The patch this nanobody covers on its target, an acyl carrier protein from the Bacteroidota/Chlorobiota group, is made of short helical stretches and the loops beside them. It mixes acidic and basic side chains with a few nonpolar ones.

Target sequence: MEDKFIDALKEALEMEDQEINFDDNFRDYDTWDSLSRLSLIAVLDSEFDVQIEDAKFAKLITVRDLYNAVVPTE

Starting nanobody: QVQLQESGGGLVQAGGSLRLSCAASGSTVSESLTTWYRQAPGKQREWVATMESPGNKDYASSVEGRFTLSRDNAKNTVYLQMNSLKPEDTAVYYCNLARGAGMYWGQGTQVTVSS

A model of the two together, with the target as the first chain:
């Protein structure tokens, strides 16, 4: 699950050659912009069947926050 | 072109108040999601508060009851009223505006709360 998530994030943000740390603020990545935001939302929907509302997305800070939003809690 | 300007930061004693402003041009705050974040030196950026287009407001638990969002549509400005300020509120405060695919940031305004 973590490996699949990291690969999806790298694809959406065009960071395939870079390391992603769960404690990183994803909005600080050099490739972060309006298009990569849309790509990330689309990838999470298509690969994890998770639709994140804009207001909820605004609250997510770290890569770990994104991951926790994708992984179902029981 | 969309521009955001934060203002209202400064130095204030604990227990004091400040009002931050996020003035927008080129996009309409009443049709946008406006979010305040803050970041202290050496710490992760933190979500503070969000105002949705219809006017719904939500706050981080650390600031709820002390901070209040408001909006002046005629001035195209969102305000963050900060009361009962604590030293741990010291940070650079950032305004973010999102509308559809568009996403825009201000440059930040420093808030320093001395004990």
């Amino acid at each position: 699950m973590e490996d699949k998530f990291i690969d999806a994030l790298k694809e959406a943000l065009e960071m395939e050659d870079q390391e992603i740390n769960f404690d990183d603020n994803f909005r600080d990545y050099d490739t972060w912009d309006s298009l990569s935001r849309l790509s990330l939302i689309a990838v999470l929907d298509s690969e994890f069947d998770v639709q994140i509302e804009d207001a909820k997305f605004a609250k997510l800070i770290t890569v770990r926050d994104l991951y926790n939003a994708v992984v179902p809690t029981e | 072109q969309v521009q955001l300007q934060e203002s209202g930061g400064g130095l204030v004693q604990a227990g004091g108040s400040l009002r931050l402003s996020c003035a927008a041009s080129g996009s309409t705050v009443s049709e946008s999601l406006t979010t305040w974040y803050r970041q202290a030196p050496g710490k992760q950026r933190e979500w503070v508060a969000t105002m949705e287009s219809p006017g719904n407001k939500d706050y981080a638990s650390s600031v709820e009851g002390r901070f209040t969002l408001s909006r002046d549509n005629a001035k195209n400005t969102v305000y963050l009223q900060m009361n009962s300020l604590k030293p741990e509120d010291t940070a650079v405060y950032y305004c973010n505006l999102a509308r559809g695919a568009g996403m825009y940031w201000g440059q930040g305004t420093q808030v320093t709360v001395s004990s």

Numbering runs sequentially along each chain and follows no antibody scheme. All structures and binding outcomes here are computed, with no experiment behind them.

At the start, the binder's CDR3 lies along the target's W32 to L38, while CDR1 and CDR2 meet its D54, A55, A58 and K59. The framework takes part too: binder Y37 and Q44 hydrogen-bond to the backbone of target A58 and D23 respectively, R45 forms a salt bridge with target D28, and W47 rests on target K59. Each round edits the best design so far, which I'll call the template.

Round 1 combines L33G, D58N and G100F. In the template, binder L33 packs on target D54 and A55, binder D58 forms a salt bridge with target K59, and the backbone of binder G100 hydrogen-bonds to target R37. The variant is predicted to underperform the template, and it has no reliable pose. Lost packing, a lost charge or crowding at the glycine could each be responsible.

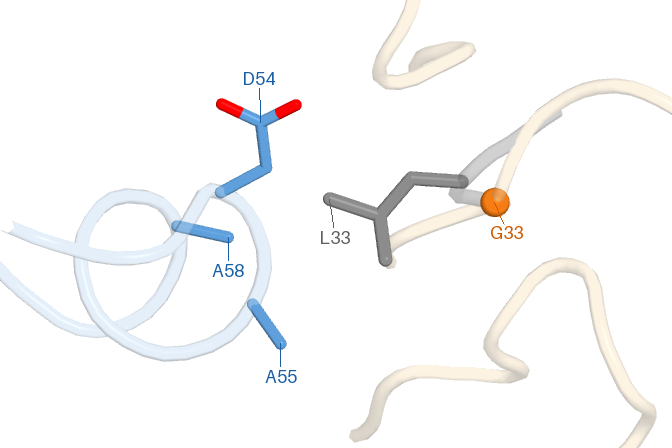
L33G laid onto the template's pose near target D54, A55 and A58, with the old side chain gray, the new one orange and target residues blue. Dashes in these pictures mark polar contacts in a single prediction; the text goes by what most predictions agree on, which may be fewer bonds.

Round 2 tries D58I, G100V and A101V, where the old residues pair with target K59, hydrogen-bond to R37 and pack on L38, respectively. For predicted binding, the set is detrimental. Its placement is uncertain, but isoleucine cannot make a salt bridge, and branched valines may restrict the shape of CDR3.

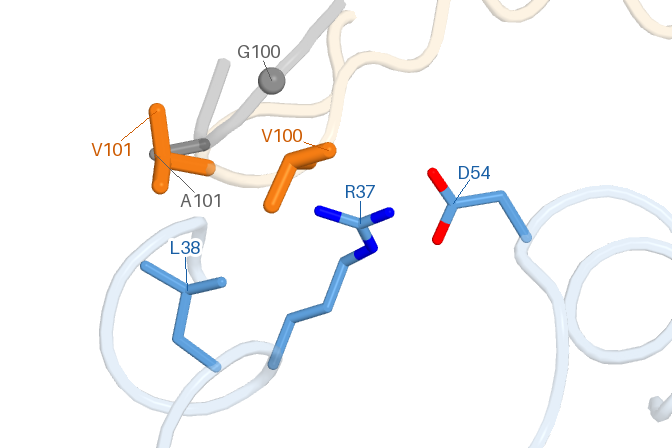
G100V and A101V laid onto the template's pose near target R37, L38 and D54.

Round 3 makes L33N alone, replacing the leucine that lies against target D54 and A55. Predicted binding drops, and no convincing complex emerges. Asparagine is close to leucine in size but polar, so the likely loss is nonpolar contact with the target's alanine.

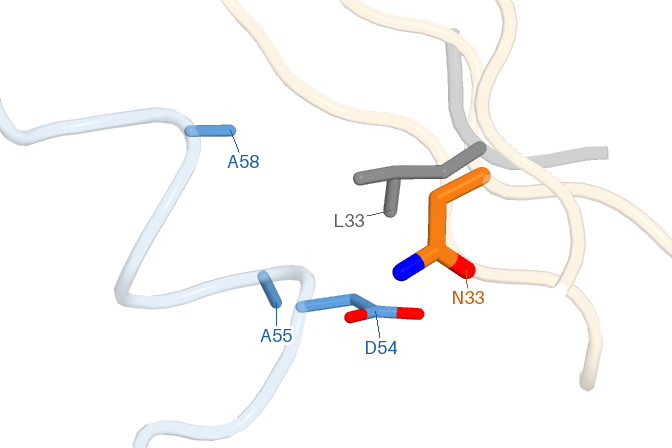
L33N beside target D54, A55 and A58.

Round 4 brings T35S, G102R and M103P. Binder T35 packs on target A58, G102 grazes target S34, and M103 lies on target W32 and D33 with a backbone hydrogen bond to S34. This version is expected to bind less well than the template, and its pose is unresolved. Proline has no backbone NH to donate and arginine adds positive charge near target R37, though neither is tested separately.

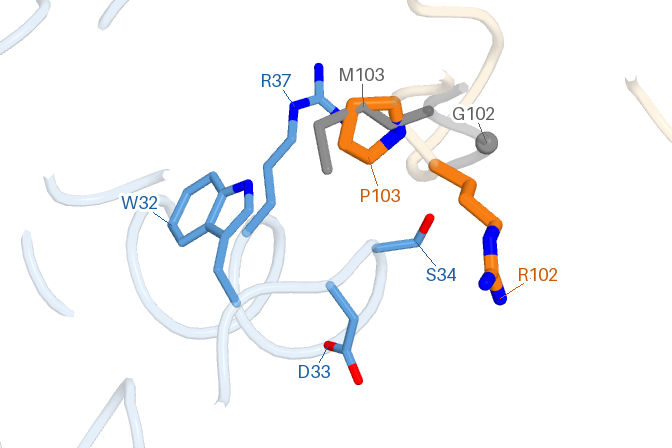
M103P and G102R laid onto the template's pose near target W32, D33, S34 and R37.

Round 5 is G102A, at the glycine that just brushes target S34. The edit is neutral for predicted binding, so the template stays. Alanine touches S34 just as lightly, which suggests room for a methyl group but nothing to gain from it.

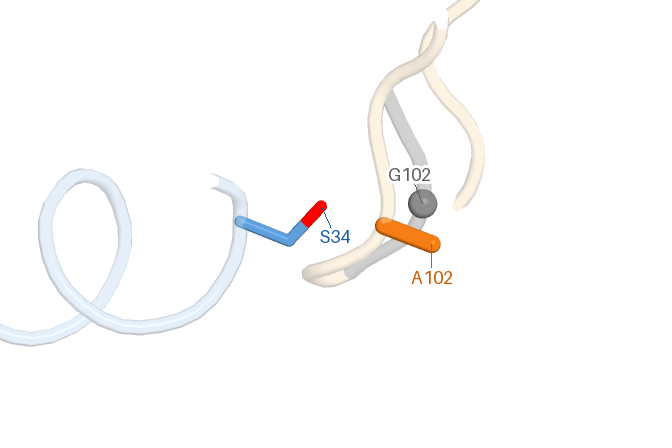
G102A beside target S34.

Round 6 is D58E, lengthening the binder acid that packs and pairs with target K59. Modelled binding stays level, and the edit is not kept. Glutamate preserves both the packing and the salt bridge, probably because a flexible lysine can accommodate either length.

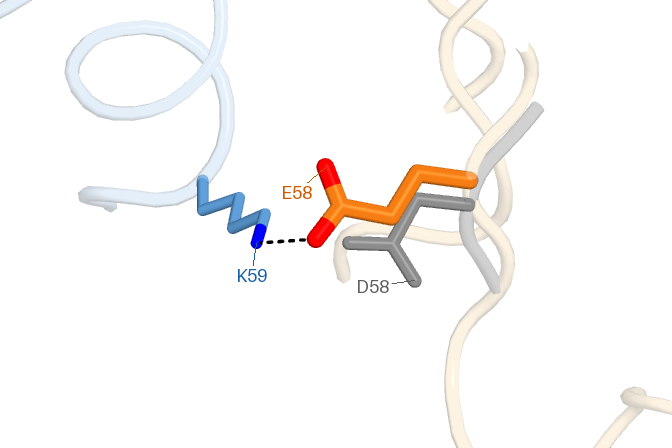
D58E beside target K59.

Round 7 tests L33E, again at the leucine covering target D54 and A55. The result is predicted to bind worse than the template. There is no dependable pose, but the edit swaps a nonpolar contact for a charge that target D54 may repel.

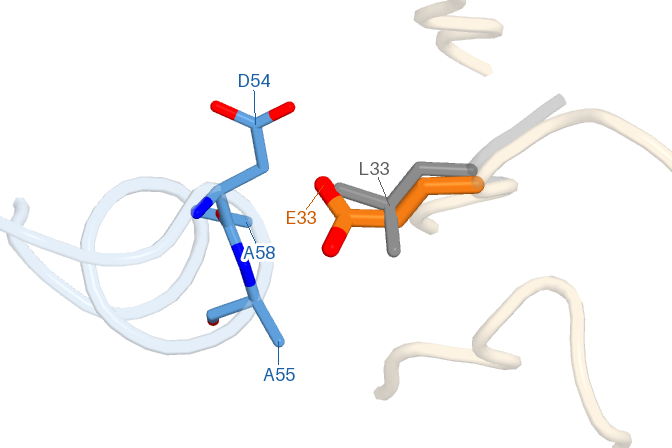
L33E beside target D54, A55 and A58.

Round 8 groups V29I in CDR1 with P54S and N56D in CDR2, none of them in steady contact with the target. Their combined effect on computed binding is neutral, and they are left behind. The replacements make no steady contact either, consistent with positions outside the interface.

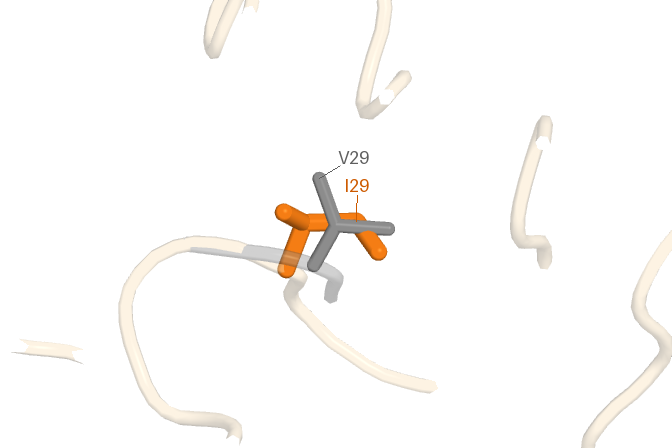
V29I, with no target residue close enough to draw.

Round 9 puts L33Q in place of the leucine resting on target D54 and A55. Predicted binding falls, again without a settled pose. Glutamine is uncharged, so repulsion cannot be the whole story at this position. Asparagine, glutamate and glutamine all fit the inference that the site wants leucine's nonpolar surface.

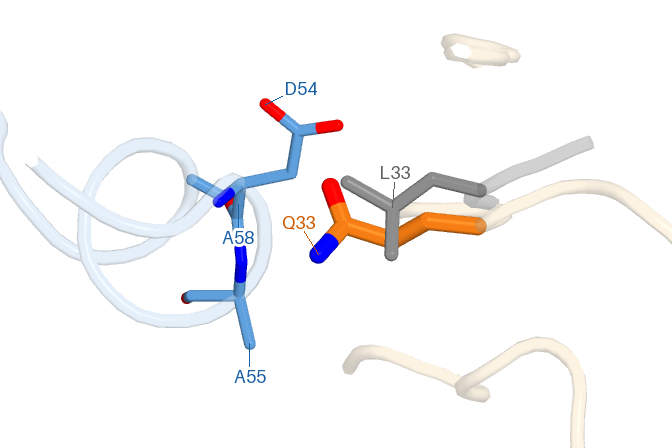
L33Q beside target D54, A55 and A58.

Round 10 makes M103E, where the methionine packs on target W32 and D33 and its backbone bonds to S34. The variant is predicted to outperform the template and takes its place. Glutamate keeps the backbone bond, forms a salt bridge with target R27, hydrogen-bonds to W32 and packs on R37. A carboxylate apparently suits this spot because it can engage the nearby arginines and the tryptophan's NH in ways methionine cannot.

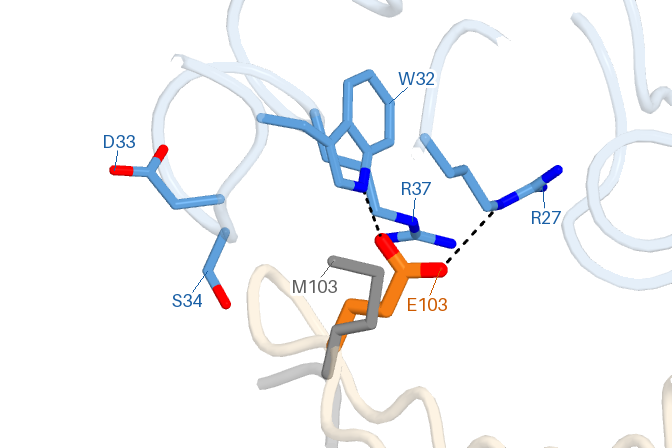
M103E among target R27, W32, D33, S34 and R37.

Round 11 combines L33P, A98I and A101Y. Binder L33 packs on target D54 and A55, while A98 skims target R37 and A101 now only skims S34, R37 and L38. The combination is detrimental to modelled binding. I98 packs on target R37 and D54, and Y101 packs on L38 with a backbone hydrogen bond to R37. However, P33 hardly reaches D54, and binder G100 loses its bond to R37. Given the earlier rounds, losing the leucine plausibly outweighs the new contacts.

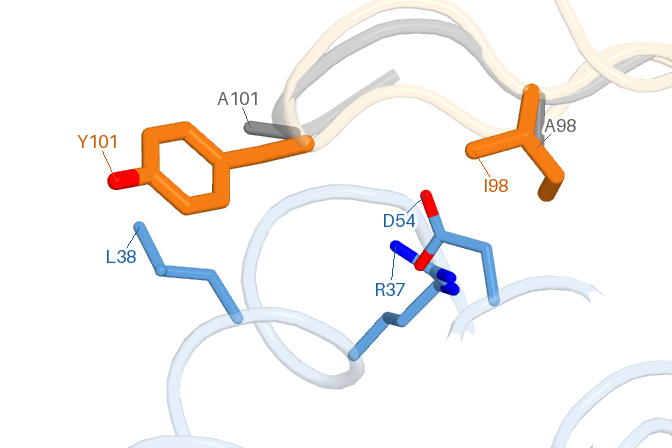
A101Y and A98I near target R37, L38 and D54.

Round 12 tries P54F, A98W and A101I. Binder P54 has no steady contact, and the two alanines lightly touch the target around R37. Predicted binding rises, and all three edits join the template. W98 packs on target R37, L38 and D54 and hydrogen-bonds to D54, while F54 stays clear of the target and I101 only grazes S34 and L38. Binder G100 gives up its bond to R37, and E103 trades packing on that arginine for a salt bridge. The tryptophan, with its broad ring and NH donor, is the likeliest contributor, but it is not isolated.

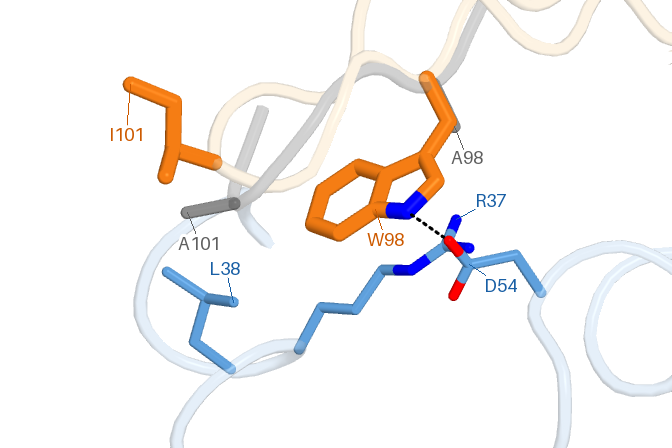
A98W and A101I near target R37, L38 and D54.

Round 13 makes E52Y, G100P and G102V. Binder E52 packs on target A55, and the glycines brush target L38 and S34. This design is predicted to fall far short of the template, with no trustworthy pose. Tyrosine may be too bulky against A55, or CDR3 may need the backbone freedom that proline and valine remove.

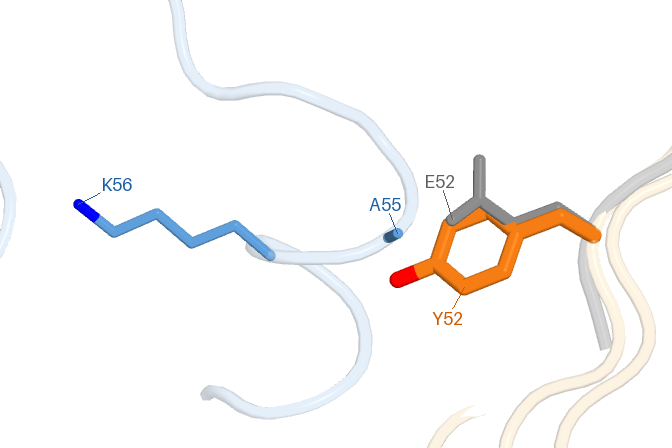
E52Y laid onto the template's pose near target A55 and K56.

Round 14 brings W98F, I101F and E103P. Binder W98 covers target R37, L38 and D54, I101 grazes S34 and L38, and E103 bonds with R27, R37, W32 and S34. For predicted binding, the set is strongly detrimental, and the complex is no longer well defined. Phenylalanine lacks the NH that tryptophan offers D54, and proline removes the acid that pairs with the arginines, so either could matter.

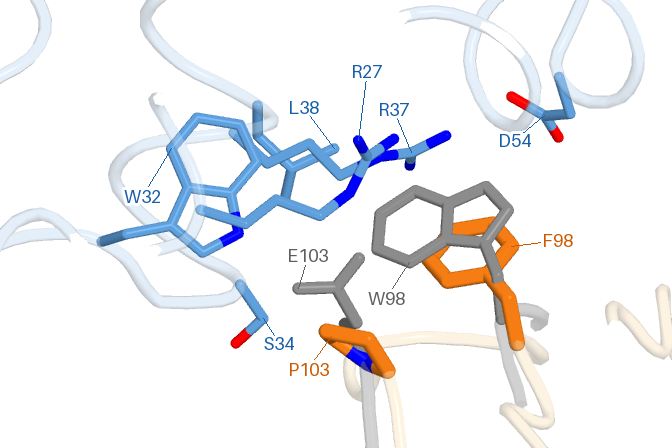
E103P and W98F near target R27, W32, S34, R37, L38 and D54.

Round 15 takes I101F by itself, at the isoleucine lightly touching target S34 and L38. Computed binding holds level, and isoleucine stays. Phenylalanine makes the same marginal contacts, which points to the edits at 98 and 103 as the trouble in the previous round.

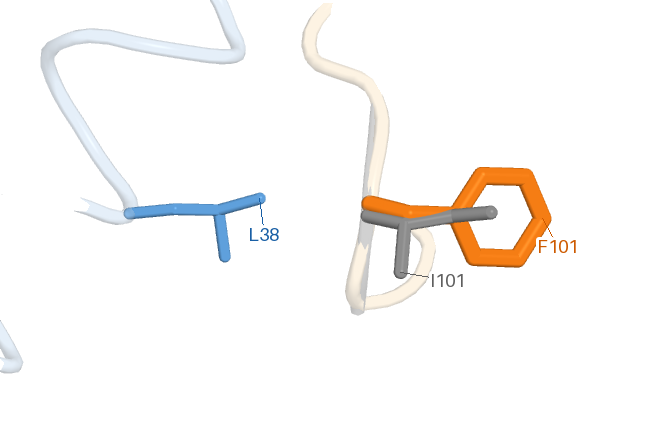
I101F beside target L38.

Round 16 combines D58E, G102D and E103I. Binder D58 pairs with target K59, G102 skims S34, and E103 ties into R27, R37, W32 and S34. The variant is expected to bind far worse than the template and cannot be placed reliably. D58E was tolerated on an earlier template, so suspicion falls on CDR3. Isoleucine cannot pair with arginines, and an acid one position earlier does not seem to compensate.

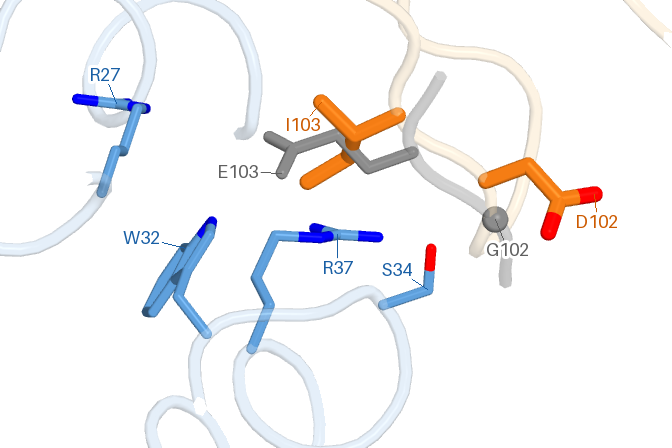
E103I and G102D near target R27, W32, S34 and R37.

Round 17 tests T35A, E52R and G102P, whose old residues pack on target A58, pack on A55 and brush S34, respectively. Together they are very detrimental to predicted binding, leaving no credible pose. Arginine reverses the charge near target K56, alanine trims the packing and proline constrains the loop, so the cause remains open.

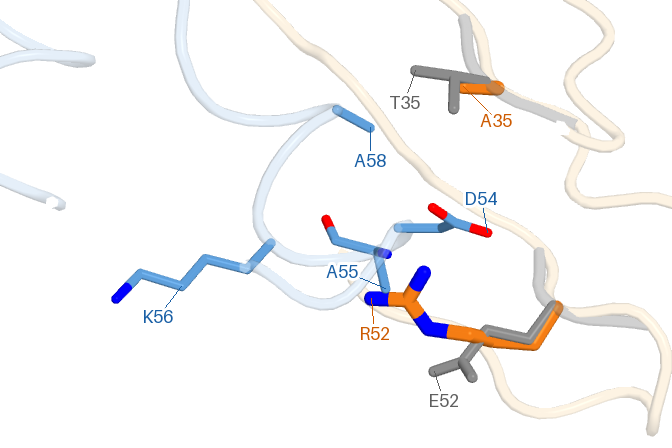
E52R and T35A laid onto the template's pose near target D54, A55, K56 and A58.

Round 18 makes T35K, D58G and I101A. Binder T35 sits on target A58, D58 pairs with K59, and I101 lightly meets S34 and L38. Modelled binding drops steeply, and the pose is indeterminate. A plausible reading is that the edits remove target K59's acidic partner while putting a long, positive side chain close by.

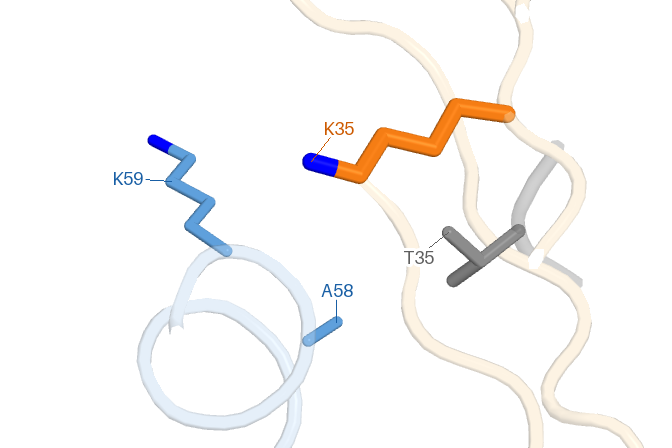
T35K beside target A58 and K59.

Round 19 is R99D, at a CDR3 arginine with no steady target contact. The variant is predicted to bind better than the template and replaces it. Aspartate makes no steady contact either, so the contacts do not explain the gain. An effect on loop shape or longer-range electrostatics is possible.

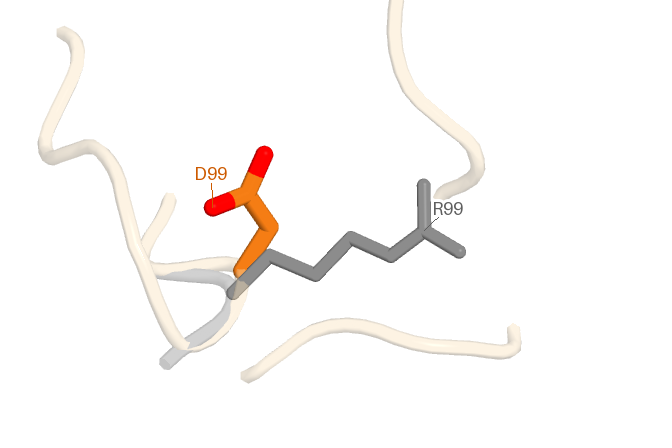
R99D, with no target residue near enough to be drawn.

That leaves the best design, carrying P54F, A98W, R99D, A101I and M103E. It is predicted to bind far better than the starting nanobody, though its modelled interface is only moderately confident.

Final sequence: QVQLQESGGGLVQAGGSLRLSCAASGSTVSESLTTWYRQAPGKQREWVATMESFGNKDYASSVEGRFTLSRDNAKNTVYLQMNSLKPEDTAVYYCNLWDGIGEYWGQGTQVTVSS

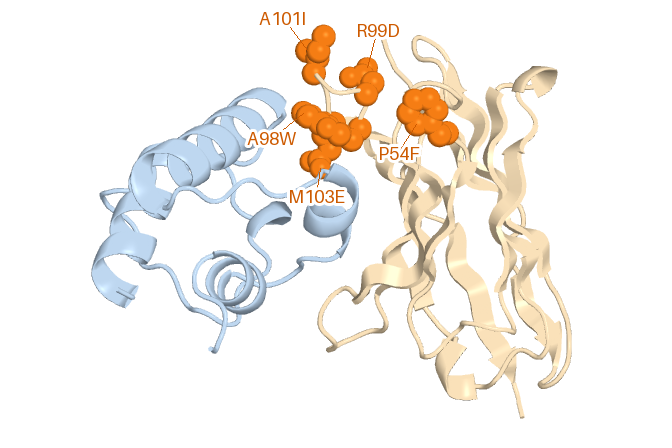
The whole final complex, with the target pale blue, the binder pale orange and side chains that differ from the start as orange spheres.

For this target, the predictions favor an acid at binder position 103, facing target R27, R37 and W32, and leucine at 33 against target D54 and A55. They also favor tryptophan at 98, spanning target R37, L38 and D54, although that edit arrived with others. An acid at 58 pairs with target K59, and aspartate and glutamate do about equally well. Aspartate is preferred to arginine at 99, while 101 accepts isoleucine or phenylalanine.

The rest of the modelled interface comes from binder E52 on target A55 and from framework residues that were never varied: Y37 on target A58 and I61, Q44 on D23, I61 and T62, R45 with D28, W47 on K59, and W105 on R27.

The clearest thing to avoid is a polar replacement for binder L33. On the weaker evidence of combined edits, the predictions also disfavor removing the acids at 58 and 103, putting positive side chains at 35 or 52, and introducing proline at 100, 102 or 103.